User: The surface in question lies on a helix-turn-helix domain-containing protein from Actinomycetes. The binder covers a short, partly greasy loop and the helices on either side of it, one offering arginines and the other mostly acidic residues plus an arginine. The binder is a nanobody, and both chains are numbered sequentially from their first residue.
Target sequence: MYHSAIKNLMPDARRQLASRLRAMRLARFLTQHDLSERSGLGRATIARIEAGVTAPRMRTVRALAQALDVAPGELVPDPESLWREGL
Starting nanobody sequence: QVQLQESGGGLVQAGGSLRLSCTASGRTFGLDIMGWFRQAPGKEREFVATVFVDDGSTDYADSVKGRFTISRDNAKNTVYLQMNSLKPEDTAVYYCAARRRRRPGSPDLVVYWGQGTQVTVSS
What holds the two together at the outset, and how far can the answer be trusted?

Expert: Each effect described here rests on how a structure prediction model scores the interface, so structures and outcomes alike are computed, not measured. Whether any of these designs really binds is unknown.

In the starting model, the target's loop residue Phe29 is surrounded by binder residues: Ile33 in CDR1, Phe37 in the framework, Thr50 in CDR2, and Ala97, Arg99 and Val111 in CDR3. Nearby, the binder's Phe52 packs against Thr31 and its Leu109 against Leu30. On one flank, the binder's Asp59 and Asp62 form salt bridges with target arginines: Asp59 with Arg22 and Arg25, Asp62 with Arg22. On the other, the binder's Arg99 pairs with target Asp34, and its Arg102 with Asp34 and Glu37. This starting design is the first template.

User: Start with Arg99, in CDR3. The mutation is R99N, which swaps a long, positively charged side chain for a short, polar, neutral one. What happens?

Expert: Predicted binding is far weaker, so the template stays as it is. Arg99 does three things in the template: its side chain hydrogen-bonds to the backbone of target Phe29, it packs against that same residue, and it forms a salt bridge with Asp34. Asn99 has no charge to offer Asp34, which probably contributes to the loss. The model does not place this mutant reliably against the target, so its new contacts cannot be read.

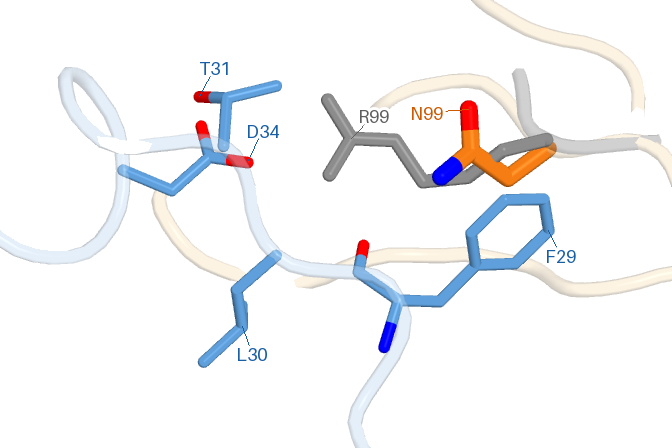
R99N, with the old side chain in gray, the new one in orange and target residues Phe29, Leu30, Thr31 and Asp34 in blue; the mutant is laid onto the earlier design's pose. Here and below, any dashes link polar atoms that lie close in one sampled model; a bond that most other predictions lack is treated as absent in the text.

User: Next door is Ala98, also in CDR3. What does the mutation A98V do, adding a little greasy bulk?

Expert: It leaves predicted affinity about where it was, and the template is unchanged. Ala98 only grazes target Phe29, and Val98 does the same, so the extra bulk finds no real new partner. The nearby arginines do rearrange: the binder's Arg101 picks up a salt bridge with Asp34, while Arg102 lets go of Asp34 and Glu37. One arginine partly standing in for another may explain why so little changes.

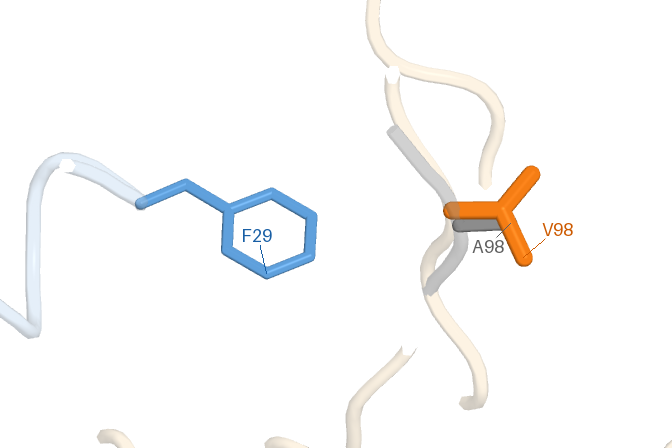
A98V beside target residue Phe29.

User: In CDR1, Ile33 sits against Phe29. The mutation I33L keeps the side chain greasy and the same size but changes its branching. Does that matter?

Expert: This mutant is predicted to bind more tightly, and I33L is carried forward into the template. Ile33 packs against target Phe29 alone, whereas Leu33 packs against both Phe29 and Thr31. The likely reason is that leucine's differently shaped side chain covers more of the loop while staying nonpolar.

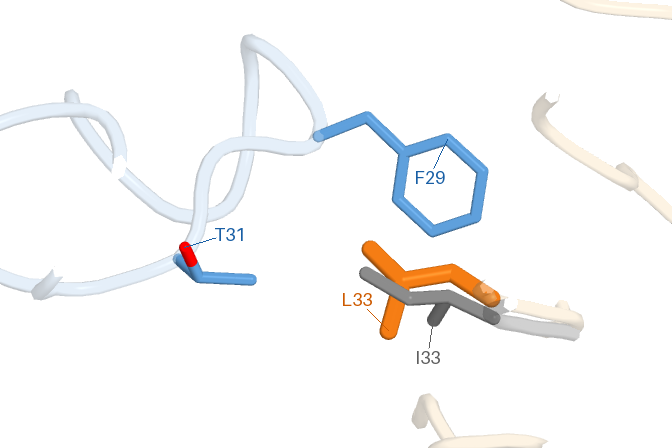
I33L beside target residues Phe29 and Thr31.

User: With Leu33 in place, turn to the arginine side of the site. The mutation D59L, in CDR2, replaces an acid with a greasy side chain of similar size. How does it rank?

Expert: Much lower than the template, which therefore keeps Asp59. That aspartate forms salt bridges with target Arg22 and Arg25 and also packs against Leu26. Leucine cannot pair with either arginine, and losing that charge match is a plausible cause of the drop. The model also docks this mutant differently, with Leu59 resting on target Pro79, well away from the original partners. The comparison is therefore between two poses, not a clean swap within one.

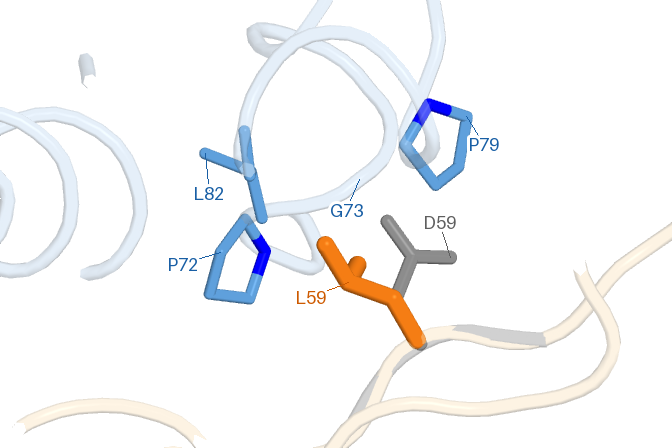
D59L near target residues Pro72, Gly73, Pro79 and Leu82, with the old binder laid onto the new pose.

User: Back in CDR3, Leu109 lies near the target's Leu30. What about the mutation L109M, one flexible nonpolar side chain for another?

Expert: Predicted binding is essentially unchanged, so the template keeps Leu109. In the current template this leucine makes only light contact with target Arg28, Phe29, Leu30 and Arg38. Met109 packs more firmly on Leu30, but elsewhere the binder's Arg102 loses its salt bridge with Asp34, along with an unfavorable closeness to the like-charged Arg38. These shifts may roughly cancel out, though the contacts do not settle the matter.

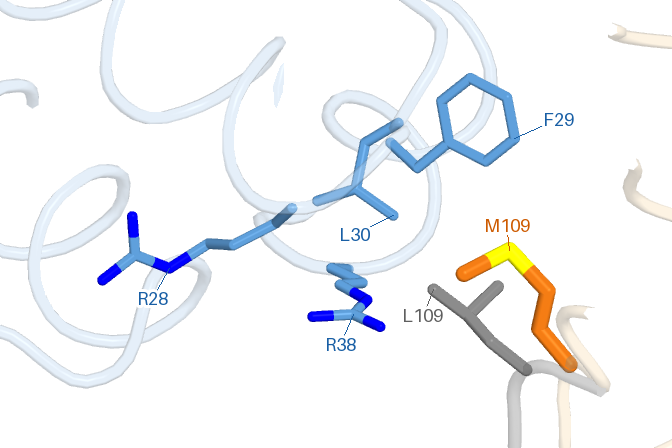
L109M with target residues Arg28, Phe29, Leu30 and Arg38.

User: Two residues earlier in the same loop is Pro107, which does little more than brush target Arg38. What does the mutation P107L bring?

Expert: Predicted affinity is higher, and P107L joins I33L in the template. Leu107 packs against target Glu37 and Arg38, and its backbone hydrogen-bonds to Arg38. The neighboring arginines trade roles as well: the binder's Arg101 now forms the salt bridges with Asp34 and Glu37, while Arg102 gives them up and no longer sits close to Arg38. The gain probably reflects the added nonpolar contact and the new hydrogen bond, although the arginine exchange happens at the same time and cannot be separated from them.

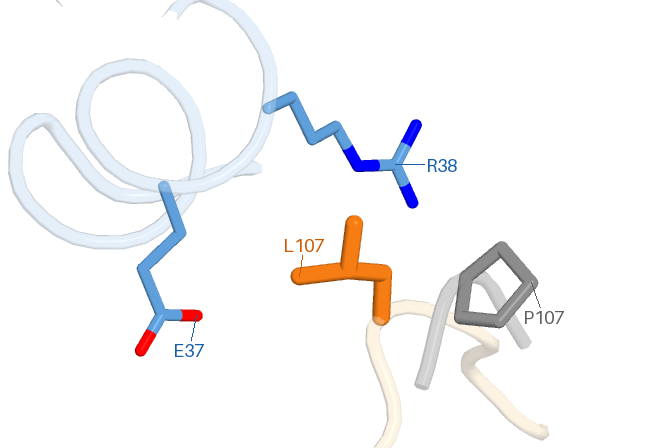
P107L beside target residues Glu37 and Arg38.

User: Now that the loop has changed, Leu109 can be tried again. Does the mutation L109F, with its larger aromatic ring, find more to hold?

Expert: It finds more contact, yet it ranks level with the template, which stays put. Leu109 lightly touches Phe29, Leu30 and Arg38 of the target; Phe109 packs against Leu30 and Asp34. One possible reading is that an aromatic ring gains little from lying against a charged aspartate. As with methionine at this position, firmer packing on Leu30 does not translate into a predicted gain.

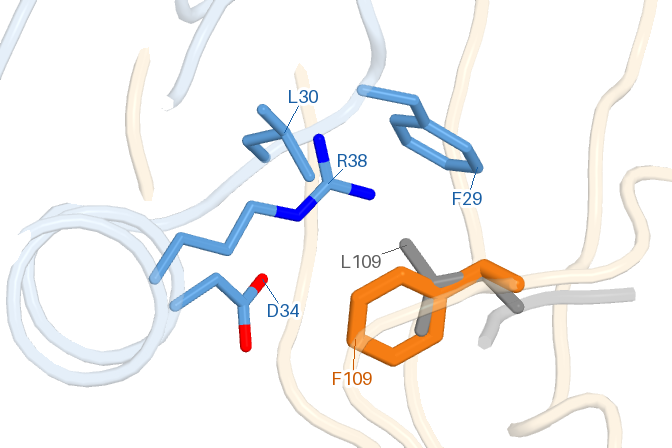
L109F with target residues Phe29, Leu30, Asp34 and Arg38.

User: Arg102 has handed its salt bridges to Arg101. What does the mutation R102K do, keeping the positive charge on a different side chain?

Expert: Nothing noticeable: predicted affinity holds steady, and the template retains Arg102. Neither Arg102 nor Lys102 has a lasting contact with the target in this context. A residue that is not engaged, replaced by another of the same charge, would be expected to matter little.

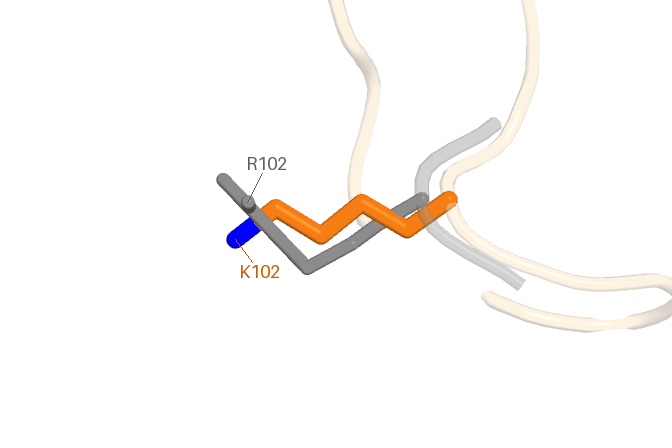
R102K in CDR3, where no target residue is close enough to be drawn.

User: Return to position 33, now a leucine packed on Phe29 and Thr31. The mutation L33R puts a long, charged side chain there. Can it use the same surface?

Expert: The mutant is predicted to bind far more weakly, so Leu33 remains in the template. Arg33 still packs against both Phe29 and Thr31, which shows that a list of touching residues is not the whole story. The probable problem is a positive charge placed against a largely nonpolar patch with no acidic partner recorded for it. The binder's Asp59 also loses its salt bridge with target Arg25, which may add to the damage.

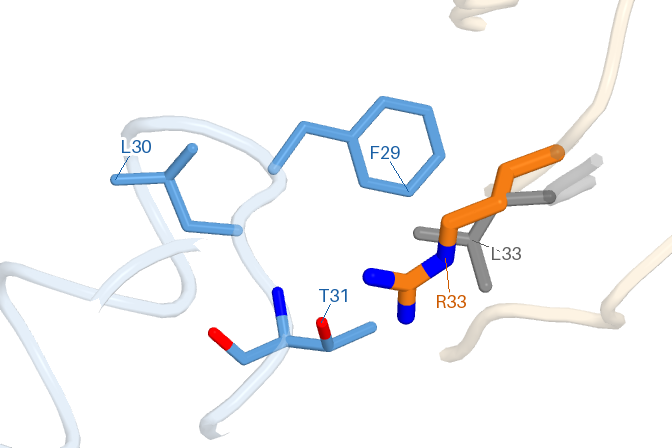
L33R beside target residues Phe29, Leu30 and Thr31.

User: Arg101 in CDR3 now pairs with Asp34 and Glu37. The mutation R101N removes its charge and shortens it. What follows?

Expert: Predicted binding is weaker, and the template keeps Arg101. The arginine's two salt bridges vanish, and Asn101 has no steady contact with the target. Next to it in space, Leu107 stops packing on Glu37, and its backbone hydrogen bond to Arg38 is lost. The missing positive charge opposite two acids is the likeliest cause, with the disturbed Leu107 contacts as a possible accomplice.

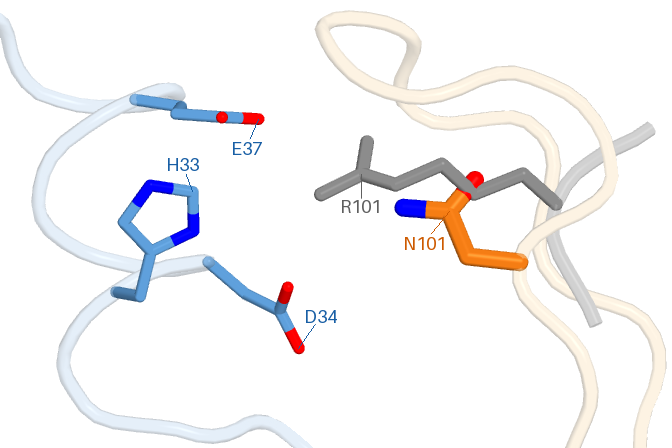
R101N with target residues His33, Asp34 and Glu37.

User: Beside Leu33 in CDR1 is Met34, which only skims Phe29. Would the mutation M34Y, adding an aromatic ring with a polar hydroxyl, engage it better?

Expert: Its predicted affinity is about equal to the template's, so Met34 stays. Tyr34 touches Phe29 as lightly as methionine did. Farther off, the binder's Thr50 gains packing on Phe29, while Leu107 loses its packing on Arg38. With a small gain and a small loss, and no direct new contact, there is little to push the prediction either way.

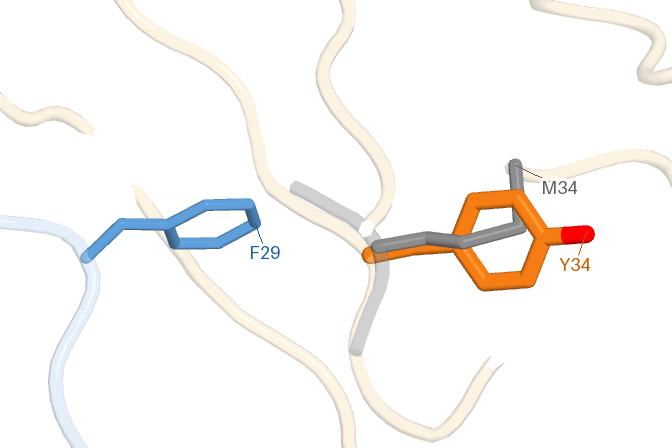
M34Y beside target residue Phe29.

User: Leu107 is one of the two mutations carried forward. What if its branching is changed with L107I?

Expert: The prediction barely moves, and Leu107 is retained. Ile107 keeps the backbone hydrogen bond to target Arg38 but no longer packs steadily on Glu37 or Arg38. Since the outcome holds without that packing, the hydrogen bond may matter more here than the exact shape of the greasy side chain, though one comparison cannot prove it.

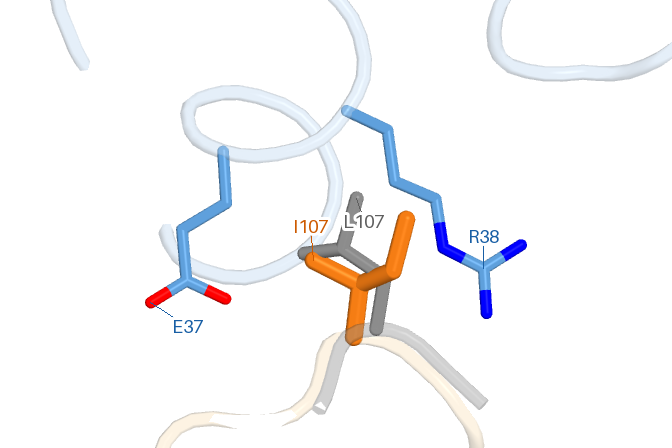
L107I beside target residues Glu37 and Arg38.

User: Position 33 has now held isoleucine, leucine and arginine. How does the mutation L33V fare, with a shorter nonpolar side chain?

Expert: It ranks lower than the template, so Leu33 stays. Val33 still packs against Phe29 but loses Thr31, the contact that leucine had added. Thr50 of the binder gains packing on Phe29, which evidently does not make up the difference. The simplest inference is that valine is too small to cover both loop residues.

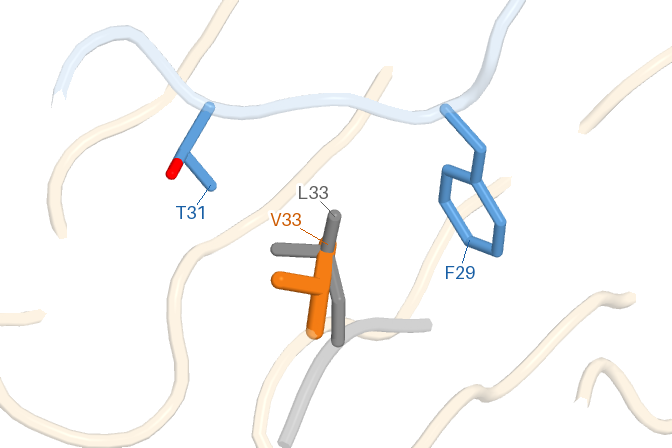
L33V beside target residues Phe29 and Thr31.

User: Arg99 deserves a second look. The mutation R99K keeps the positive charge and much of the length. Is that enough?

Expert: Not quite: predicted affinity is lower, and the template holds on to Arg99. Lys99 still packs on Phe29 and still forms the salt bridge with Asp34, but the side chain's hydrogen bond to the backbone of Phe29 is gone. That loss is a reasonable explanation, but not the only candidate. Arg101 also loses both its salt bridges, Arg102 regains one with Glu37 while crowding the like-charged Arg38, and Leu107 no longer packs on Glu37. In addition, the binder's Asp32 comes near Asp34, another pairing of like charges.

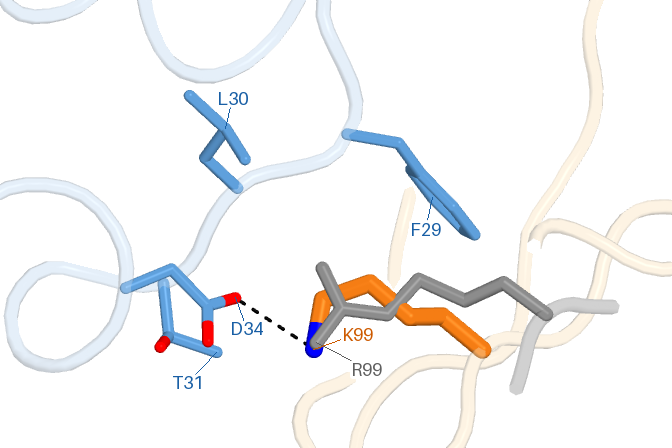
R99K with target residues Phe29, Leu30, Thr31 and Asp34.

User: And if position 99 is made purely greasy, to suit Phe29? The mutation is R99L.

Expert: Predicted binding is much weaker, and the template is again unchanged. Leucine could in principle suit an aromatic neighbor, but it cannot form the salt bridge with Asp34 or the side-chain hydrogen bond to the backbone of Phe29. Losing those polar roles is the probable reason. As with R99N, the model gives no dependable placement, so what Leu99 actually touches remains open.

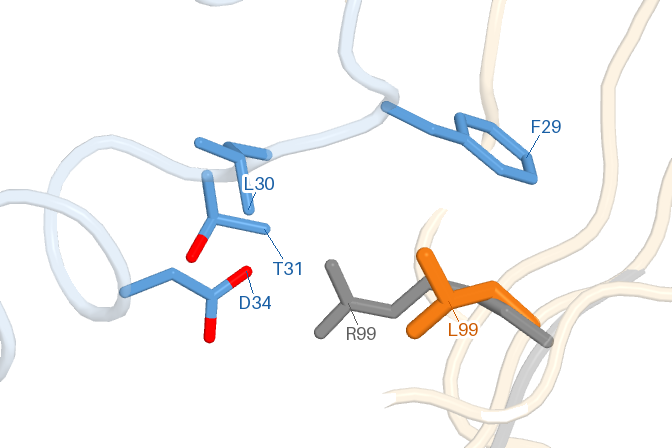
R99L, laid onto the earlier design's pose, with target residues Phe29, Leu30, Thr31 and Asp34.

User: In CDR2, Phe52 packs on Thr31. What does the mutation F52Y change, given that it keeps the ring and adds a hydroxyl?

Expert: Very little: the mutant ranks alongside the template, which keeps Phe52. Tyr52 packs on Thr31 just as phenylalanine did, and the added hydroxyl gains no recorded contact. Keeping the aromatic ring probably preserves what this position contributes.

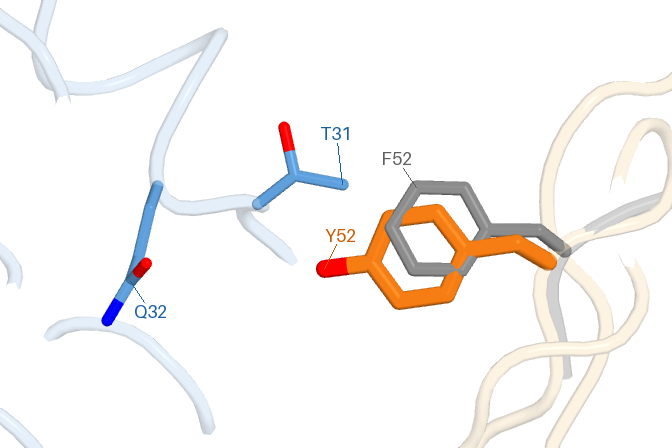
F52Y beside target residues Thr31 and Gln32.

User: That is the last mutant. Which design comes out on top?

Expert: The template as it now stands, the starting nanobody with I33L and P107L. It is predicted to bind far more tightly than the starting design, although the model is only moderately confident in its interface.
Final nanobody sequence: QVQLQESGGGLVQAGGSLRLSCTASGRTFGLDLMGWFRQAPGKEREFVATVFVDDGSTDYADSVKGRFTISRDNAKNTVYLQMNSLKPEDTAVYYCAARRRRRPGSLDLVVYWGQGTQVTVSS

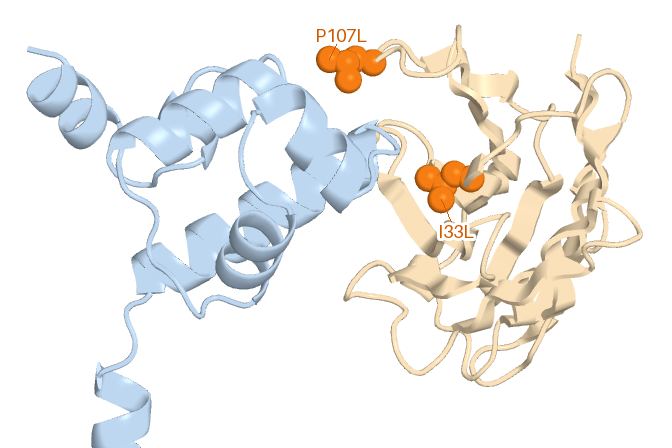
The whole final complex, with the target in pale blue, the binder in pale orange and the side chains that differ from the start as orange spheres.

User: What, then, does this target want from a binder?

Expert: The predictions favor a greasy center with charges matched on both sides. At the center is the target's Phe29, with Thr31 beside it. Position 33 of the binder favors leucine: isoleucine and valine rank lower, and arginine falls far behind even though it touches the same residues. Position 52 accepts phenylalanine or tyrosine, so an aromatic ring serves there, but nothing smaller has been tried.

Position 99 favors arginine, which combines packing on Phe29, a hydrogen bond to its backbone and a salt bridge with Asp34. Lysine is a weaker substitute, and asparagine and leucine are much worse. Position 101 favors a positive charge facing Asp34 and Glu37, at least once Leu107 is present. On the opposite flank, an acid at position 59 suits Arg22 and Arg25. Leucine there is strongly disfavored, with the caution that its pose shifts.

At position 107, leucine improves on proline and isoleucine does about as well, so a nonpolar side chain with a backbone hydrogen bond to Arg38 seems to suit the edge of the site. Positions 34, 98, 102 and 109 look tolerant of the changes tried, which makes them less promising places to seek large gains with similar swaps. The binder's Phe37, Phe47, Tyr60, Asp62, Ala97 and Val111 also contact the target in the final model, but none has been varied, so their importance is untested.

What to avoid follows from the same pattern: a charge pressed against the Phe29 and Thr31 patch, a neutral side chain where an arginine or aspartate pairs with an opposite charge, and the assumption that more contact always means stronger predicted binding. Both L109F and L33R argue against that last idea.